Side-chain recognition between a minibinder and adenylate kinase

A surface that mixes hydrocarbon with charge poses a double problem: a binder must cover the greasy patches without stranding the polar groups beside them. The target here, adenylate kinase from Chloroflexota, presents such a surface, with aliphatic and aromatic side chains set among arginines, aspartates and exposed backbone. All structures and changes in binding described here are computed predictions, not measurements.

Target sequence: MHQVILVLLGAPGAGKGTQAEALAAATGAAHVATGDLFRAEIAAGSELGITAKSFIDAGKLVPDEVTIAMIAERLARPDAAERVILDGFPRTAAQAEALDRAYAASGRRIEALLLEVDRDALVARLTGRRVCPSCGRSYHVTNRPPRAEGRCDACDAALITRTDDAPETVAARLENQLGALETVVALYRDSGRLGVVSGSGGIDEIRERLATAATAVGLTPR

Starting binder, 63 residues: QKNYKAFAYLIPFDGEEVFLILLLDEDGNVYMMKDGIIYSAAEAQKDDYIYRLWLELMIKFYE

Predicted complex (target, then binder):
Amino acid sequence: MHQVILVLLGAPGAGKGTQAEALAAATGAAHVATGDLFRAEIAAGSELGITAKSFIDAGKLVPDEVTIAMIAERLARPDAAERVILDGFPRTAAQAEALDRAYAASGRRIEALLLEVDRDALVARLTGRRVCPSCGRSYHVTNRPPRAEGRCDACDAALITRTDDAPETVAARLENQLGALETVVALYRDSGRLGVVSGSGGIDEIRERLATAATAVGLTPR
Amino acid sequence: QKNYKAFAYLIPFDGEEVFLILLLDEDGNVYMMKDGIIYSAAEAQKDDYIYRLWLELMIKFYE
Repeated sequence: MHQVILVLLGAPGAGKGTQAEALAAATGAAHVATGDLFRAEIAAGSELGITAKSFIDAGKLVPDEVTIAMIAERLARPDAAERVILDGFPRTAAQAEALDRAYAASGRRIEALLLEVDRDALVARLTGRRVCPSCGRSYHVTNRPPRAEGRCDACDAALITRTDDAPETVAARLENQLGALETVVALYRDSGRLGVVSGSGGIDEIRERLATAATAVGLTPR
Repeated sequence: QKNYKAFAYLIPFDGEEVFLILLLDEDGNVYMMKDGIIYSAAEAQKDDYIYRLWLELMIKFYE
């Protein structure tokens, strides 16, 4: 168990990025986050960054082949040769298949961990949101309350709940995101390469569970 | 009547958390909904603050 590519999966709001950073620090793994790659390539004005930005500015999704190319270039760097945590990739069956094809003969194992958060907890997080209609600042009634209840810290305007933030609307929209995630989860589950980690509880508790699961697939602390 | 796939995000931005919805239509066009207002890519580019949110939303889709 010398070389592992750990795929970290989770719904938006699951805390995946925070946990991936902590796990990378504990194991010495390279944390390869798709969002960070997009930001870096766009800021650098690289050929891939220019291509990605052209799709973004046209209001189009970036094609999978661009994302795959960014990941491949990043994984070719020496610091990603032994231990890697992939965060945000793969997101589609095509991307997962491309990863398998690239590394099937390399002696590197690809293992996935799903950070699972209760659906009702995700809905509860999103439905506590309040917004300032004047400046657009966002608050959460429990997680990030305004200094004065119901009032914007900057504008003193009365905060509102938008109709799109109603629990029924949020739940329906979350179902679309969970469905997309399940396609990739099923791929790893069906090939026996999926571990599931509860995302319930405190940040430190989740970190410990994730570290234990990562150790079980060969990504041990250093 | 357009059918959209919707993807909800709570995005940290400039020390705040901003609730954004990515809307994807059947033709592959992306829109951003913020506070009930829907922005096309062209509309988002008219304002620097909105364009910065647009970029973060589009990137967040890949996280």

The binder's second helix lies against the target's Phe38, Ile56, Leu61 and Val62, while its first two strands reach the target's Arg173 and Gln177. Each design makes one or more swaps in the template, meaning the best binder so far. Swaps always refer to the binder.

The first design, p.Tyr62Glu, replaces a ring that packs against the target's Phe38 and Val62 and hydrogen-bonds to the Val62 backbone. The prediction comes out about level, and the template stays. Glutamate keeps that hydrogen bond and the Phe38 contact, and adds a salt bridge to the target's Arg91. New polar contacts may offset the lost ring.

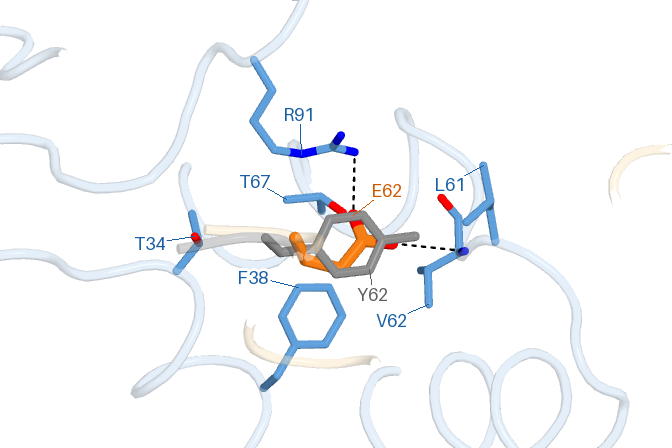
The p.Tyr62Glu swap near target Phe38, Val62 and Arg91, with the old side chain gray, the new one orange and target residues blue. The close-ups each come from a single predicted structure, whose polar contacts are dashed; the description keeps to bonds found in a majority of the models.

In the third strand, p.Met33Gln changes a residue that only grazes the target's Asp164 and Arg173. The modelled interaction gets stronger, and this design becomes the template. Glutamine itself merely brushes Arg173, although binder Tyr62 now also rests on the target's Thr34. An amide may suit these charged surroundings better than a thioether, but the contacts offer no clear explanation.

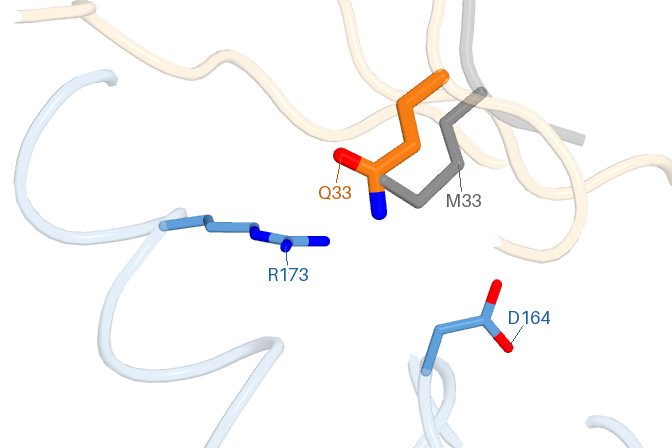
The p.Met33Gln swap beside target Asp164 and Arg173.

With p.Tyr62Phe, the hydroxyl is removed from a side chain touching the target's Thr34, Phe38 and Val62. The design underperforms in silico and is dropped. Phenylalanine still packs well, against the target's Phe38, Leu61 and Val62, but the hydrogen bond to the Val62 backbone is gone. Since glutamate keeps that bond and holds level, a polar partner for this backbone seems to matter.

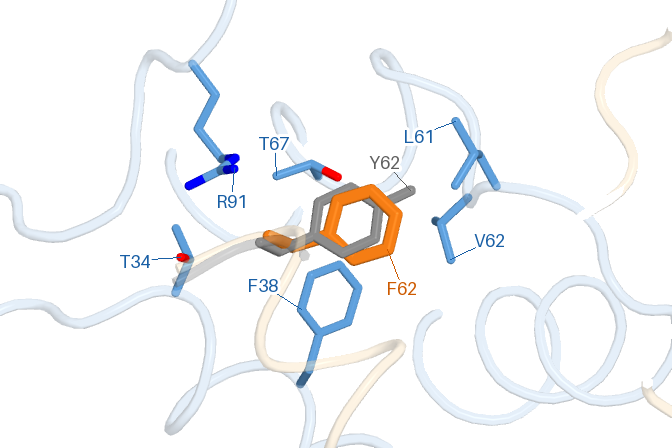
The p.Tyr62Phe swap among target Thr34, Phe38, Leu61 and Val62.

The swap p.Leu55Met alters a helix residue resting on the target's Ile56. Predicted binding is essentially unchanged, so leucine remains. Methionine keeps the Ile56 contact and reaches the target's Lys53, suggesting that either nonpolar chain covers this patch adequately.

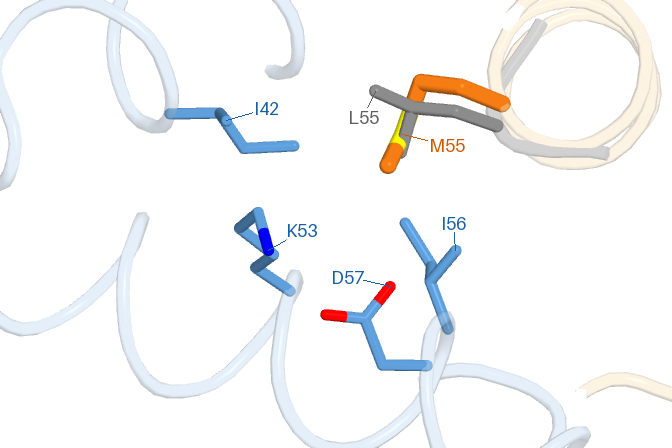
The p.Leu55Met swap near target Lys53 and Ile56.

One design combines p.Phe7Ile, p.Ile21Tyr and p.Glu63Tyr. In the template, these positions respectively pack on the target's Gln177, pack on its Arg173, and touch its Gly35 while pairing with its Arg39. The design comes out far behind in the prediction. Neither new strand residue holds a steady contact, and Tyr63 moves onto the target's Phe38, Leu61 and Val62, while binder Tyr62 loses Phe38. The two tyrosines may compete for one site, though the strand losses could matter as much.

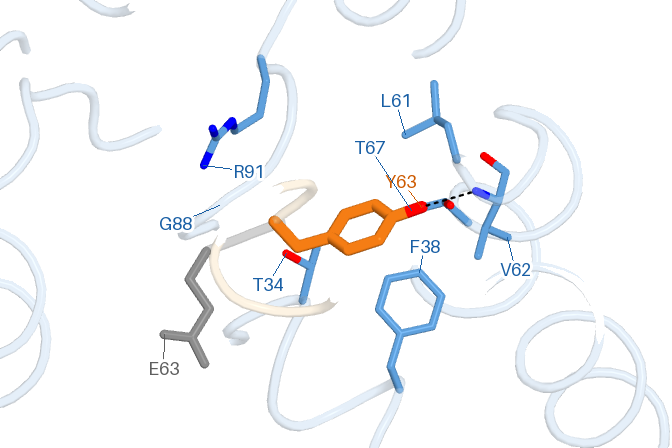
The p.Glu63Tyr swap near target Phe38, Leu61 and Val62.

In the second strand, p.Val18Ala trims a side chain that just skims the target's Arg129. The modelled interaction holds steady, and the swap is not kept. Alanine makes no lasting contact, so the valine probably contributes little to the interface.

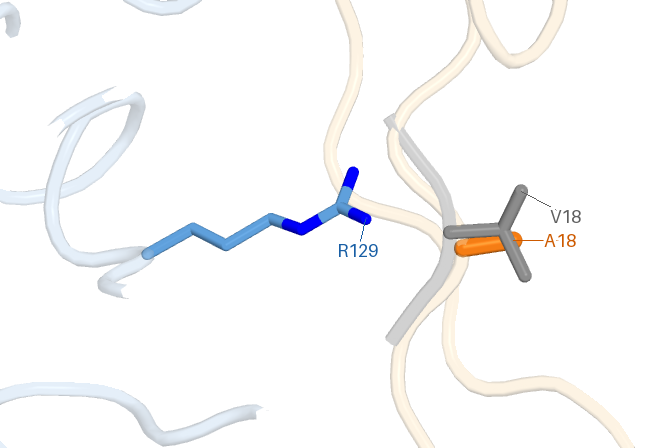
The p.Val18Ala swap beside target Arg129.

Next door, p.Phe19Ser removes a ring lying against the target's Asp165. This design performs on a par with the template in silico and is set aside. Serine hardly reaches Asp165, which suggests that a ring against this carboxylate is worth little.

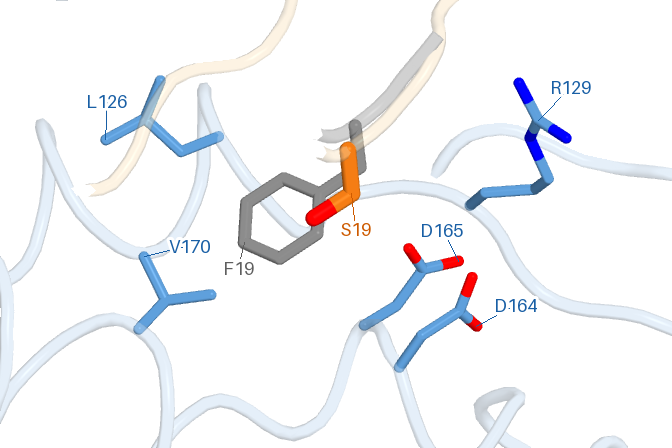
The p.Phe19Ser swap near target Arg129, Asp164, Asp165 and Val170.

The swaps p.Glu17Thr, p.Gly28Trp and p.Ala41Trp arrive together. All three old residues make only glancing contacts, respectively with the target's His140 and Asn143, its Gly59 to Leu61, and its Ile56 to Gly59. The modelled interaction gets much weaker. Trp28 packs on the target's Leu61 and Trp41 on its Asp57, but two hydrogen bonds disappear: binder Gln45 to the target's Asp57 backbone, and binder Tyr51 to the target's Lys53. Added bulk plausibly disturbs a close fit, although no single swap can be blamed.

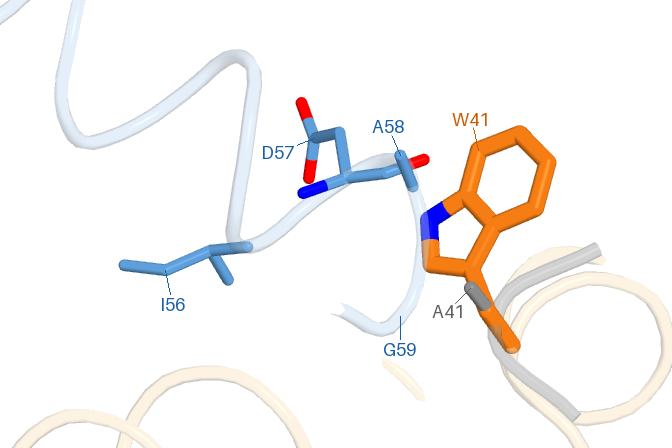
The p.Ala41Trp swap against target Ile56, Asp57, Ala58 and Gly59.

Another design joins p.Phe7Ser, p.Asn29Tyr and p.Ala41Leu. Phe7 packs on the target's Gln177, Asn29 hydrogen-bonds to its Lys60, and Ala41 sits lightly against its Ile56 to Gly59. The result underperforms badly in silico. No reliable binding arrangement emerges, so there are no new contacts to interpret and the cause stays open.

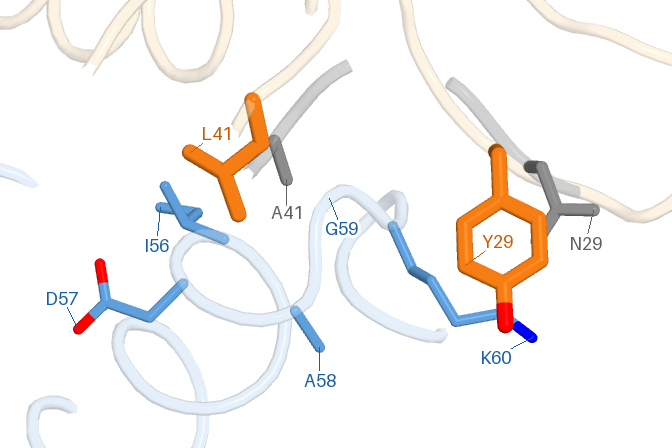
The p.Ala41Leu and p.Asn29Tyr swaps with target Ile56 to Lys60.

The swap p.Tyr62His returns to the ring that touches the target's Thr34, Phe38 and Val62 and bonds to the Val62 backbone. It comes out ahead in the prediction, making this the new template. Histidine packs on the target's Phe38, Leu61 and Val62, as phenylalanine does, yet keeps the hydrogen bond, as glutamate does. A compact polar ring appears to meet both needs at once.

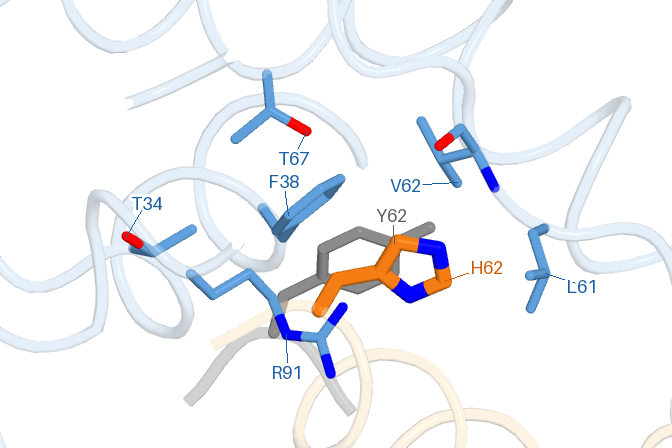
The p.Tyr62His swap among target Phe38, Leu61 and Val62.

The following design carries p.Ile11Val, p.Phe61Tyr and the reversal p.His62Tyr. Ile11 has no steady contact, Phe61 packs on the target's Leu61 and makes a backbone hydrogen bond to its Arg91, and His62 sits as just described. The modelled interaction gets weaker, and the template stands. Val11 stays clear of the target, Tyr61 adds a hydrogen bond to Arg91, and Tyr62 trades the target's Leu61 for Thr34. Undoing the histidine gain could account for the decline, though the other swaps are not tested separately.

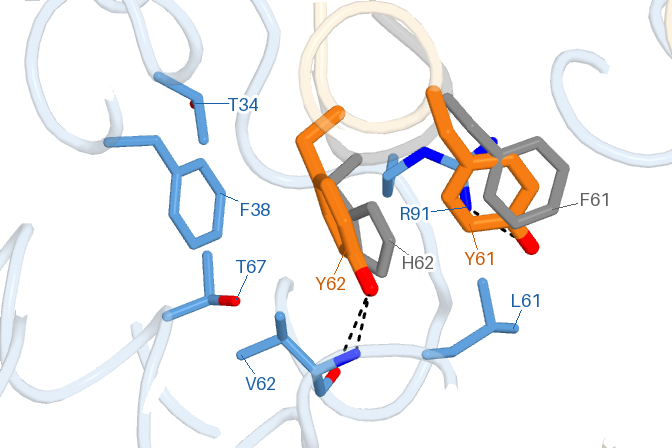
The p.His62Tyr and p.Phe61Tyr swaps near target Phe38, Leu61, Val62 and Arg91.

With p.Leu55Phe, a ring replaces the leucine resting on the target's Ile56. The design comes out neither ahead nor behind in the prediction and is not adopted. Phenylalanine spans the target's Ile42 and Ile56, but binder Ile59 and Glu63 both lose hold of the target's Arg39. Gain and loss may cancel.

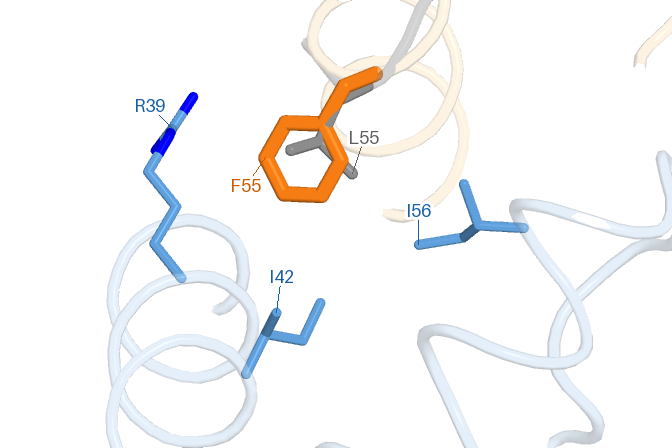
The p.Leu55Phe swap near target Arg39, Ile42 and Ile56.

The same p.Leu55Phe swap is then combined with p.Ala8Pro and p.Lys60Ala. Leu55 touches the target's Ile56, Ala8 makes a backbone hydrogen bond to its Gln177, and binder Lys60 has no regular partner. This design outperforms the template in silico, and all three swaps are carried forward. Proline retains the hydrogen bond and nestles against the target's Val170, Arg173, Leu174 and Gln177. Phe55 again spans the two isoleucines, and Ala60 makes no steady contact. Because p.Leu55Phe alone is neutral, the rigid, nonpolar proline ring is a plausible source of the gain, but its effect cannot be separated from those of its companions.

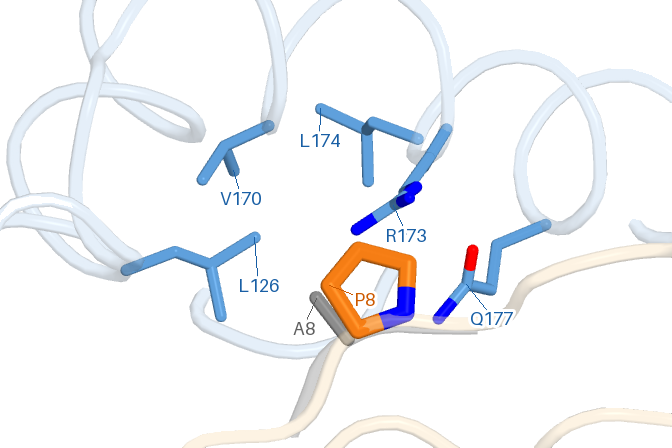
The p.Ala8Pro swap against target Val170, Arg173, Leu174 and Gln177.

A further design brings together p.Gly15Arg, p.Met58Trp and p.Phe61Asp. Gly15 lacks a steady contact, Met58 packs on the target's Ile56, and Phe61 packs on its Leu61 and Arg91. In the prediction, the design falls far behind. Arg15 finds no partner, Trp58 spreads over the target's Ile56 and Gly59 to Val62, and Asp61 forms a salt bridge with Arg91 but leaves Leu61. Binder Pro8, Phe55 and His62 each lose a nonpolar contact. The new contacts apparently fail to repay the disturbed packing.

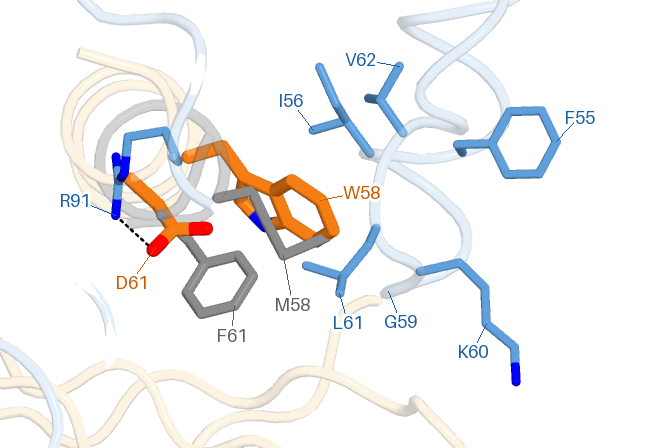
The p.Met58Trp and p.Phe61Asp swaps near target Ile56, Leu61, Val62 and Arg91.

The swaps p.Ala41Gly, p.Phe55Asn and p.Phe61Ile shrink three side chains, which respectively cover the target's Ala58, its Ile42 and Ile56, and its Leu61 and Arg91. The modelled interaction becomes far weaker. Gly41 and Asn55 scarcely reach the target, while Ile61 keeps Leu61 and the backbone hydrogen bond but no longer packs on Arg91. The combined loss of nonpolar cover is the likely cause.

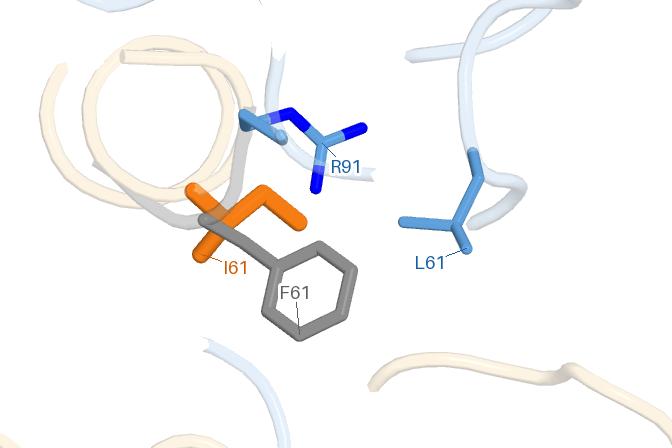
The p.Phe61Ile swap beside target Leu61 and Arg91.

In the third strand, p.Val30Phe enlarges a residue that packs on the target's Gly59 and Leu61 and pairs with Gly59, backbone to backbone. In silico the design draws level, and valine stays. Phenylalanine preserves the pairing and adds contact with the target's Lys60, while binder Leu24 loses the target's Leu61. The backbone bond probably matters more here than side-chain size.

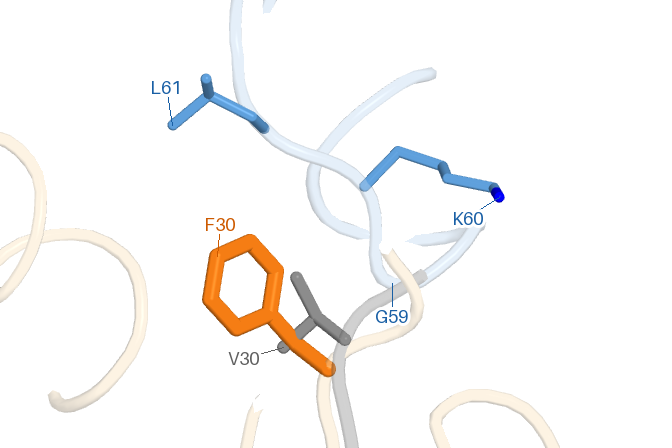
The p.Val30Phe swap along target Gly59, Lys60 and Leu61.

The best design overall carries p.Ala8Pro, p.Met33Gln, p.Leu55Phe, p.Lys60Ala and p.Tyr62His. It comes out far ahead of the starting binder in the prediction, and its interface is modelled with confidence.

Its sequence: QKNYKAFPYLIPFDGEEVFLILLLDEDGNVYMQKDGIIYSAAEAQKDDYIYRLWFELMIAFHE

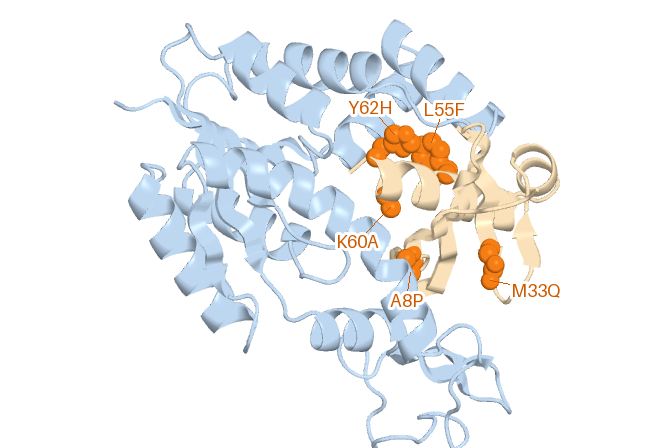
The final complex, with the target pale blue, the binder pale orange and side chains that differ from the start shown as orange spheres.

The predictions favor a binder whose second helix covers the target's nonpolar patch while satisfying the backbone beside it. The clearest preference is at binder position 62, where histidine both packs on the target's Phe38, Leu61 and Val62 and hydrogen-bonds to the Val62 backbone. Position 55 accepts leucine, methionine or phenylalanine over the target's Ile56, and position 30 accepts valine or phenylalanine while pairing with the target's Gly59. Glutamine is favored over methionine at 33, and positions 18 and 19 tolerate small residues.

Evidence from combined swaps is less certain, but it favors proline at binder position 8 against the target's Val170 to Gln177, and keeping Phe7, Ala41, Met58 and Phe61. The predictions argue against a purely nonpolar ring at 62 and, more tentatively, against crowding the target's Ile56 to Val62 with tryptophans or giving up nonpolar packing for a salt bridge.